The target was the KH-like domain of Der, a GTPase from Nitrobacter winogradskyi. Its site spanned a helix, neighbouring strands and their loops, mixing aromatic and polar side chains with several arginines and lysines.

Target sequence: RRVATALLNRWFQQAVAASPPPAVSGRRLKLNYATQTKARPPSFVVFCSRADAVPESYLRYLVNSLRETFDLAGTPIRITLREKA

Starting minibinder, 78 residues: QSLFELILENISDPAVREYLRYLARRMKEAGASLEYINELGEVMQDAIEEAVSEEEEEEVILNFGDMMFIIIEEYKAQ

Folding the sequences together gives this model.
């Protein structure tokens, strides 16, 4: 399944605003954009300032929220992080 | 070759990145909302998906996302 990019980013901005990622060692994390690269399996990329600072538990939060919002229960979902160039 | 294509092909060039930050500042000064910027991004990404082969699609979409991140980062910093 393919999710419209504007709907994905509306969800993404709301999900991050509702539960901002924790600061890691005083380091600010910016999670500013998301895109879907593949539909089968649904594969998403989250663009961030520091990929290594995003906790695994936060990725799990994003996967669970994404799955619930777009009715992807029982579907393998991949989220990868892309650090800004 | 369009200016847009040149930007994406050279997304790692510092001069290109500074131009994107300038555009972000101009859009905020003009009153564009973040929602509007993301809606514009959807239109542009949809056009890319229609114009490229499946094999090229992922690389182009990732470079487009790098561009969007830079724009949104600067937009929010103001």
């Amino acid at each position: 399944r393919r999710v419209a990019t504007a709907l994905l980013n509306r969800w993404f901005q709301q999900a991050v605003a509702a539960s901002p990622p924790p600061a890691v060692s005083g380091r600010r994390l910016k999670l500013n954009y998301a895109t879907q690269t593949k539909a089968r399996p649904p594969s998403f990329v989250v663009f961030c300032s520091r990929a290594d600072a995003v906790p695994e538990s936060y990725l799990r939060y994003l996967v669970n929220s994404l799955r619930e919002t777009f009715d992807l229960a029982g579907t393998p979902i991949r989220i990868t992080l892309r650090e800004k160039a | 070759q369009s200016l847009f294509e040149l930007i994406l092909e050279n997304i790692s060039d510092p001069a290109v990145r500074e131009y994107l930050r300038y555009l972000a500042r101009r859009m905020k000064e003009a009153g564009a909302s973040l929602e509007y910027i993301n809606e514009l991004g959807e239109v542009m990404q949809d056009a890319i998906e229609e114009a490229v082969s499946e094999e090229e699609e992922e690389e182009v979409i990732l470079n487009f996302g790098d561009m969007m991140f830079i724009i949104i980062e600067e937009y929010k910093a103001q």

All structures and changes in binding were computed, not measured.

## Variant 1

With Ala47 to Gly, Ile71 to Leu, Glu73 to Asp and Lys76 to Arg in the binder, predicted affinity fell. Asp73 kept the salt bridge to target Lys30 but not to Lys84, and Arg76 hydrogen-bonded to target Asn32 but not Gln13. Positions 47 and 71 made no lasting contact, although glycine may have destabilized its helix. The starting design remained the current lead.

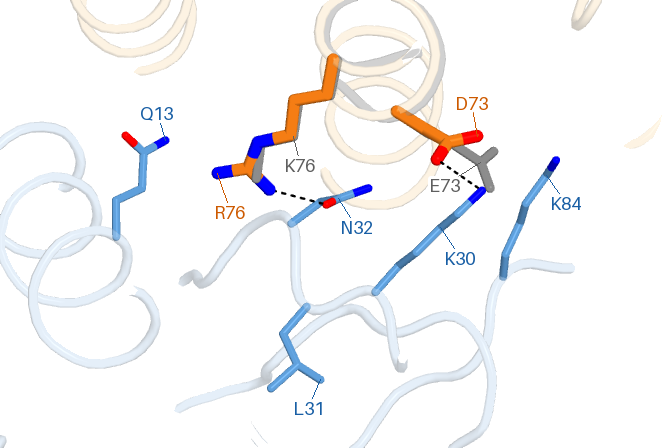
Glu73 to Asp and Lys76 to Arg, with old side chains gray, new ones orange, and target residues, including Gln13, Lys30, Asn32 and Lys84, blue. The close-ups each come from a single predicted structure, whose polar contacts are dashed; the text follows the consensus of the predictions, so the two can differ.

## Variant 2

Modelling suggested that Asn38 to Phe left recognition about the same. On the third helix, the ring kept asparagine's contact with target Asn9 and added Gln13 and Tyr33, but binder Gln45 lost its hydrogen bond to Tyr33, perhaps offsetting the gain. The current lead stood.

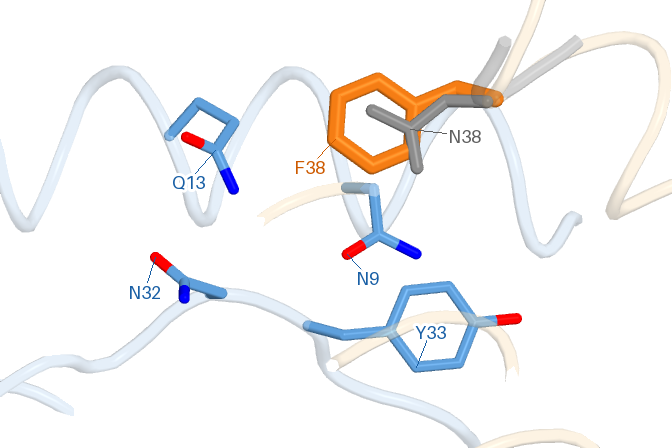
Asn38 to Phe, with target Asn9, Gln13 and Tyr33.

## Variant 3

Glu35 to Asp, Asn38 to Thr, Asp66 to Gln and Phe69 to Tyr together greatly impaired predicted binding. Positions 35 and 66 lost their salt bridges to target Arg10 and Arg82, and position 38 left Asn9. Tyr69 kept most of the ring's contacts, so the other losses seemed likelier causes, though none was isolated.

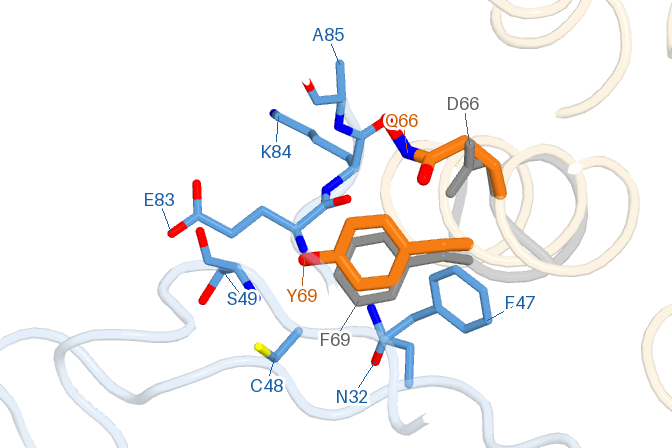
Phe69 to Tyr and Asp66 to Gln, with target Phe47, Ser49 and Lys84.

## Variant 4

For Glu58 to Gln with Phe69 to Thr, the prediction was a large loss of affinity. The binder could no longer be placed reliably. On the fourth helix, Glu58 had touched target Thr37, while Phe69 had nestled among Lys30, Asn32, Phe47, Cys48, Ser49 and Lys84. Threonine was probably too small to fill that space.

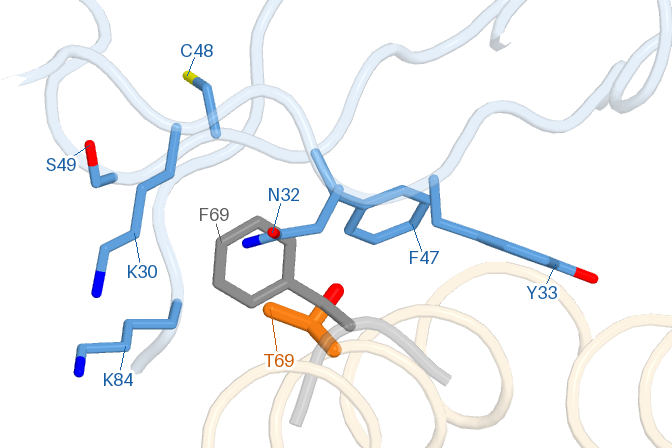
Phe69 to Thr, with target Asn32, Phe47 and Lys84.

## Variant 5

When Gly41 to Ala was introduced, predicted affinity rose. Glycine had made no lasting contact, whereas the new methyl group rested against target Tyr33, and nearby binder Asn38 gained a hydrogen bond to target Gln13. Added packing and a steadier third helix were both plausible explanations. This variant became the current lead.

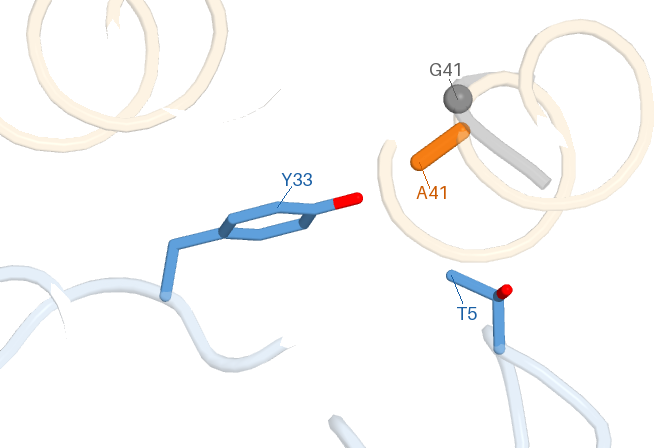
Gly41 to Ala, with target Thr5 and Tyr33.

## Variant 6

The model indicated that Leu6 to Glu with Glu42 to Asp hindered recognition. The shorter Asp42 still hydrogen-bonded to the target backbone at Ala6 and added Thr5, but lost contact with Ala4. Position 6 lay off the interface, where a charge replacing leucine may have disturbed the binder's fold. Neither substitution was kept.

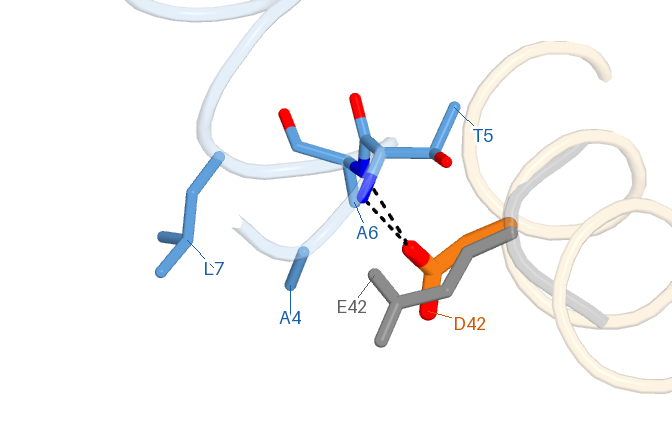
Glu42 to Asp, with target Ala4, Thr5 and Ala6.

## Variant 7

Asn38 to Phe with Phe69 to Tyr slightly improved predicted binding. Phe38 exchanged a hydrogen bond to target Gln13 for broader packing across Ala6, Asn9 and Gln13. Tyr69 left target Lys30 but stayed against Phe47 and hydrogen-bonded to the Ser49 backbone. Phe38 alone had been neutral on an earlier lead, so the credit remained uncertain. Both were carried forward.

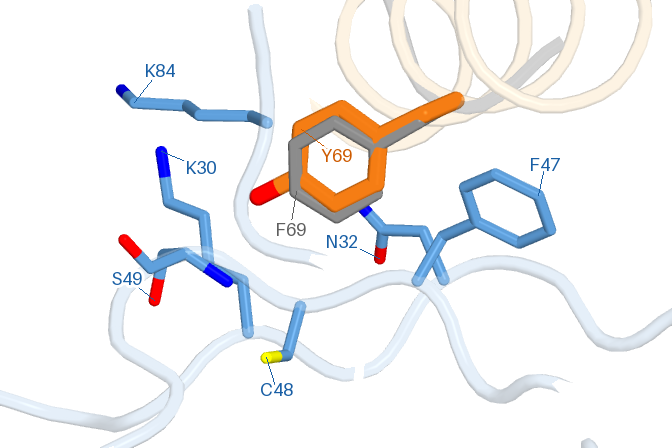
Phe69 to Tyr, with target Lys30, Phe47 and Ser49.

## Variant 8

For Arg17 to Gln, the predicted outcome was essentially unchanged affinity. From the second helix, either side chain only grazed target Ala85, suggesting that the charge mattered little. Arg17 stayed.

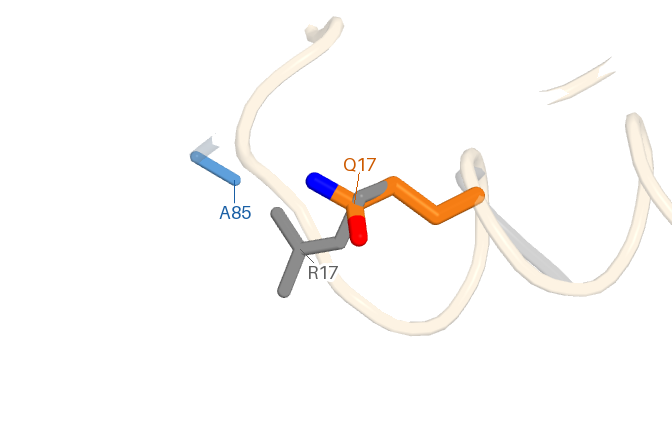
Arg17 to Gln, with target Ala85.

## Variant 9

With Glu73 to Asp and Lys76 to Arg in place, predicted affinity held. Both preserved their charge and their target partners: Lys30 for position 73, Gln13 and Asn32 for position 76. The pair was not adopted, but its neutrality hinted that positions 47 or 71 had hurt variant 1, albeit in a different background.

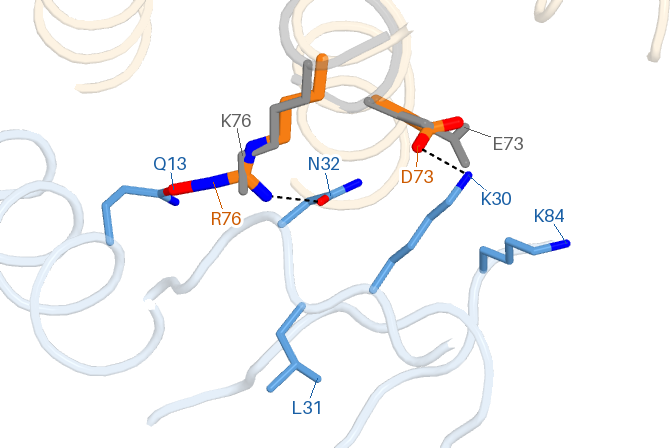
Lys76 to Arg and Glu73 to Asp, with target Gln13, Lys30 and Asn32.

## Variant 10

Modelling suggested that Gln45 to Glu with Asp66 to Val scarcely affected recognition. Glu45 kept the hydrogen bond to target Thr35 and traded the Gln36 backbone for Thr5 and Tyr33. Val66 gave up the salt bridge to target Arg82 and lay against Phe47 and Lys84. These exchanges may have balanced, and the current lead stood.

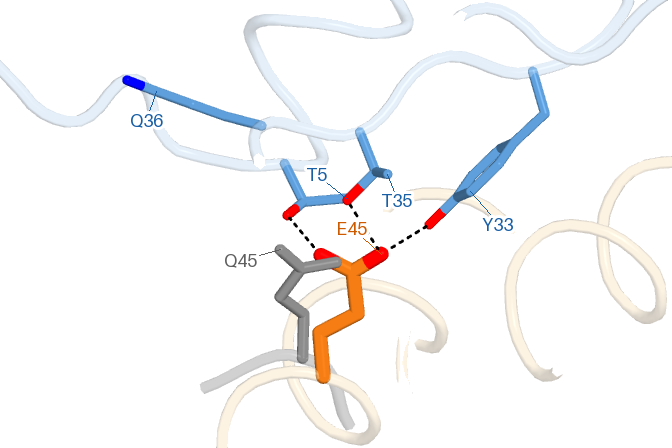
Gln45 to Glu, with target Thr5, Tyr33, Thr35 and Gln36.

## Variant 11

Glu35 to Leu, Val52 to Ala, Phe64 to Leu and Glu73 to Asp together slightly improved predicted binding. Glu35 had no lasting contact in the current lead, whereas Leu35 lay against target Arg10, whose hydrocarbon stem can accept a nonpolar neighbour. Asp73 kept the bridge to target Lys30, packed against it and added a hydrogen bond to Asn32. Position 52 stayed off the interface, and position 64 only brushed target Tyr33. All four entered the current lead, their individual shares unresolved.

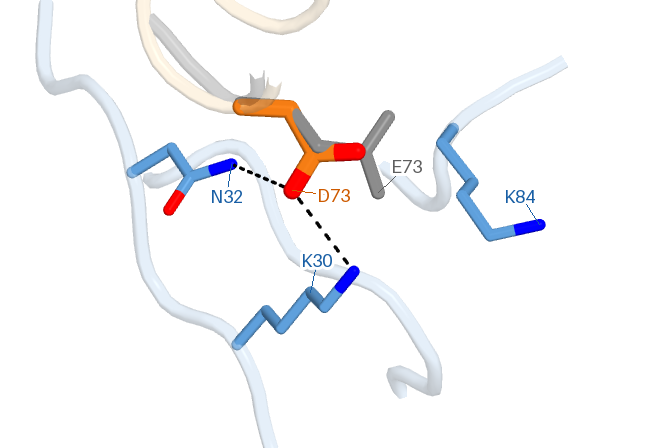
Glu73 to Asp, with target Lys30, Asn32 and Lys84.

## Variant 12

For Glu29 to Lys, Met44 to Leu, Glu57 to Leu and Val60 to Thr, the prediction was no appreciable change in affinity. Only Glu57 had engaged the target, through a salt bridge to Arg2 that leucine could not make. That bridge appeared dispensable, and the set was not adopted.

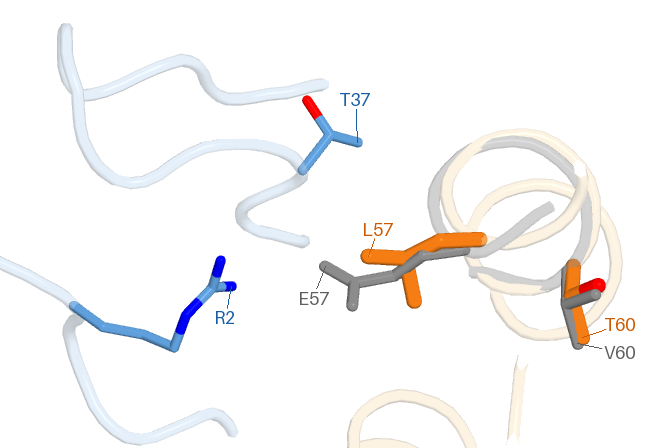
Glu57 to Leu and Val60 to Thr, with target Arg2 and Thr37.

## Variant 13

When Glu29 to Lys was introduced alone, predicted affinity held. This second-helix position had no lasting target contact with either charge, which probably explained its tolerance. Glu29 stayed.

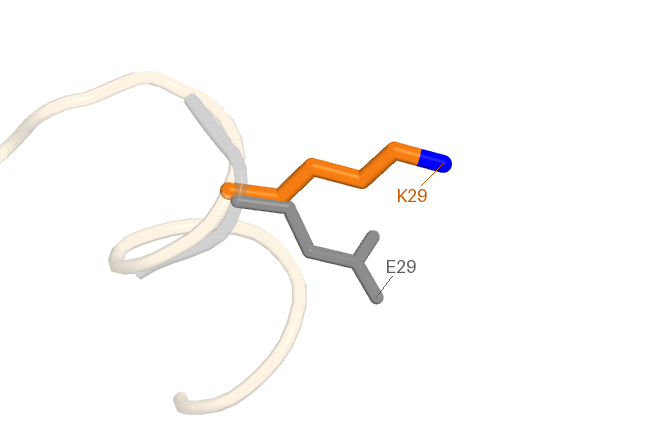
Glu29 to Lys, with no target residue near enough to draw.

## Variant 14

The model indicated that Leu35 to Asp, Glu57 to Leu, Tyr69 to Phe and Lys76 to Arg slightly hindered recognition. Asp35 replaced packing against target Arg10 with a salt bridge, and Leu57 lost the bridge to Arg2. Phe69 regained target Lys30 and Ser49, while Arg76 traded Gln13 for the Leu31 backbone. These mixed changes identified no single cause, and none was kept.

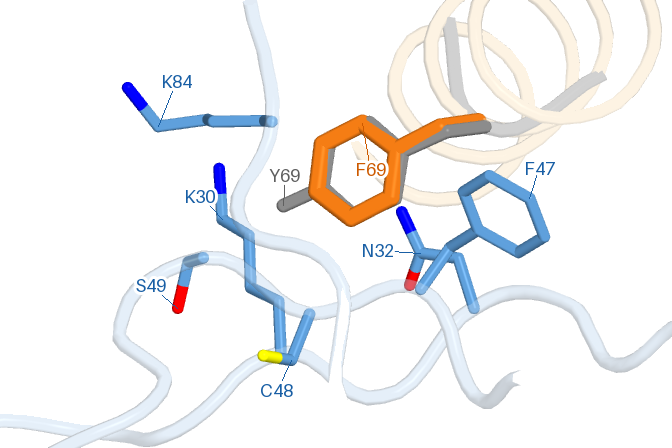
Tyr69 to Phe, with target Lys30, Asn32, Phe47 and Ser49.

## Variant 15

Gln45 to His hardly moved predicted binding. Histidine preserved the hydrogen bond to target Thr35 but not the one to the Gln36 backbone, which therefore seemed expendable. Gln45 remained.

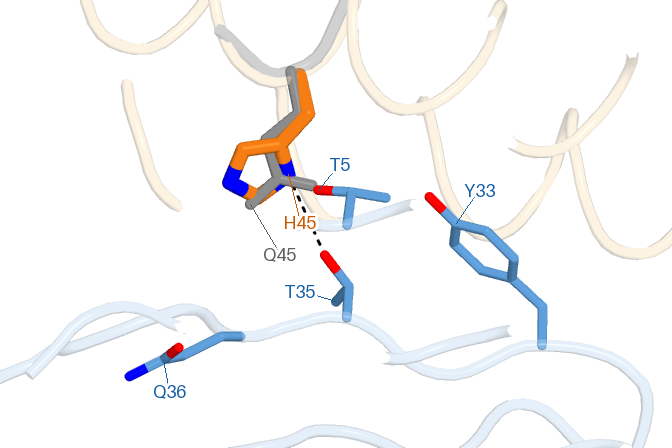
Gln45 to His, with target Thr35 and Gln36.

## Variant 16

For Glu42 to Leu, Tyr69 to His, Ile72 to Leu and Lys76 to Tyr, the predicted outcome was a large loss of affinity. No dependable bound arrangement emerged, so new contacts could not be read. Glu42 had hydrogen-bonded to the target backbone at Thr5 and Ala6, and the other three had all met target Asn32. Disturbing both regions at once was probably too much.

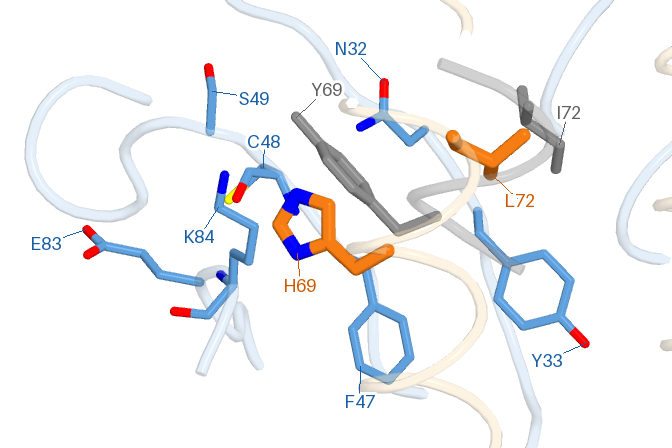
Tyr69 to His and Ile72 to Leu, with target Asn32, Tyr33 and Phe47.

## Variant 17

With Glu58 to Gln alone, predicted affinity held. The amide still touched target Thr37 and also reached Lys38. It was not adopted, but its tolerance here pointed to Phe69 to Thr as the likely source of the loss in variant 4.

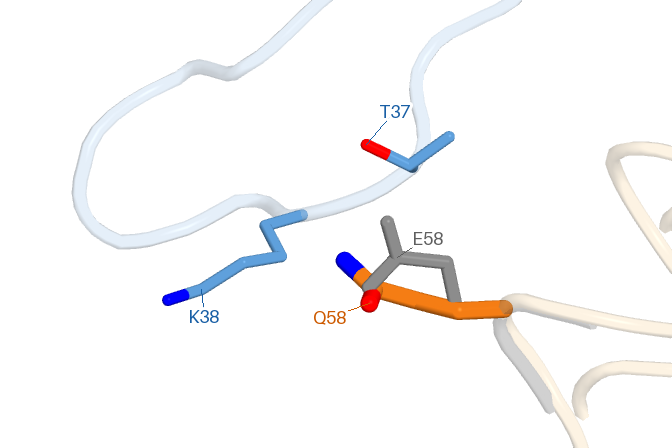
Glu58 to Gln, with target Thr37 and Lys38.

## Variant 18

Modelling suggested that Asp73 to Glu made little difference to recognition. The longer acid bridged target Lys84 as well as Lys30 but lost the hydrogen bond to Asn32. Either length apparently served, so Asp73 was unlikely to explain the gain in variant 11 by itself. The current lead stood.

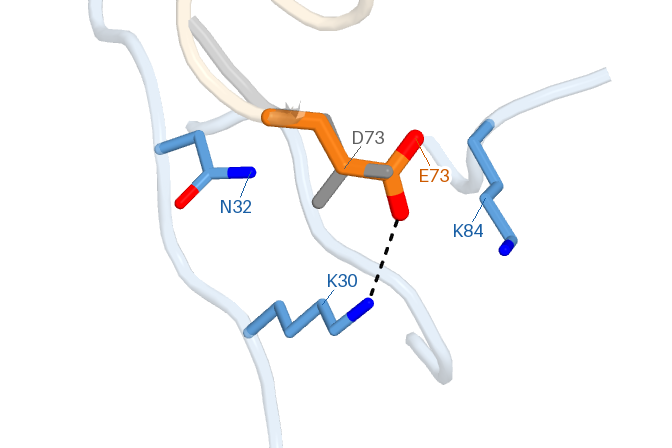
Asp73 to Glu, with target Lys30, Asn32 and Lys84.

## The resulting design

Variant 11 was the best overall and was predicted to bind far better than the starting design. It carried Glu35 to Leu, Asn38 to Phe, Gly41 to Ala, Val52 to Ala, Phe64 to Leu, Phe69 to Tyr and Glu73 to Asp.

Final sequence: QSLFELILENISDPAVREYLRYLARRMKEAGASLLYIFELAEVMQDAIEEAASEEEEEEVILNLGDMMYIIIDEYKAQ

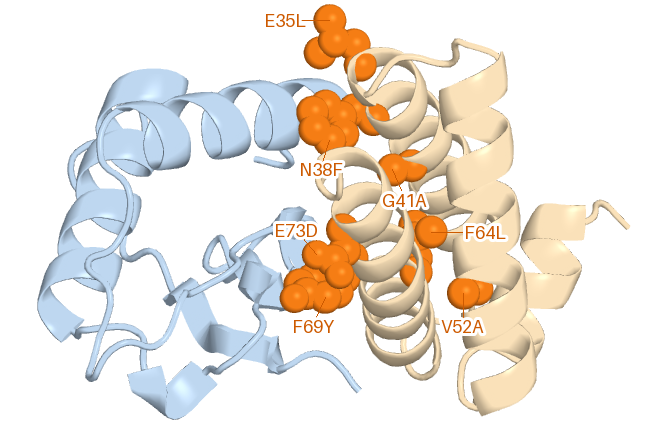
The final complex, with the target pale blue, the binder pale orange and side chains that differ from the start as orange spheres.

## What the predictions favored

The binder's third and fourth helices carried the interface. On the third, the predictions favored nonpolar Leu35 and Phe38 against the target helix around Arg10, though both gained only in combinations, and alanine over glycine at 41, beside target Tyr33. They also favored keeping Glu42 at the target backbone of Thr5 and Ala6, and a side chain at 45 able to hydrogen-bond to target Thr35.

On the fourth helix, they favored tyrosine or phenylalanine at 69 against target Phe47, either acid at 73 facing Lys30, and lysine or arginine at 76 near Asn32. Binder Ile61, Leu62, Met68 and Ile72 supplied nonpolar packing but were never tested singly. Altering charge at binder positions 17, 29 or 58 brought no predicted benefit. Judging from combined substitutions, the changes to avoid were a small residue at 69, glycine within the third helix, and the removal of several polar contacts at once.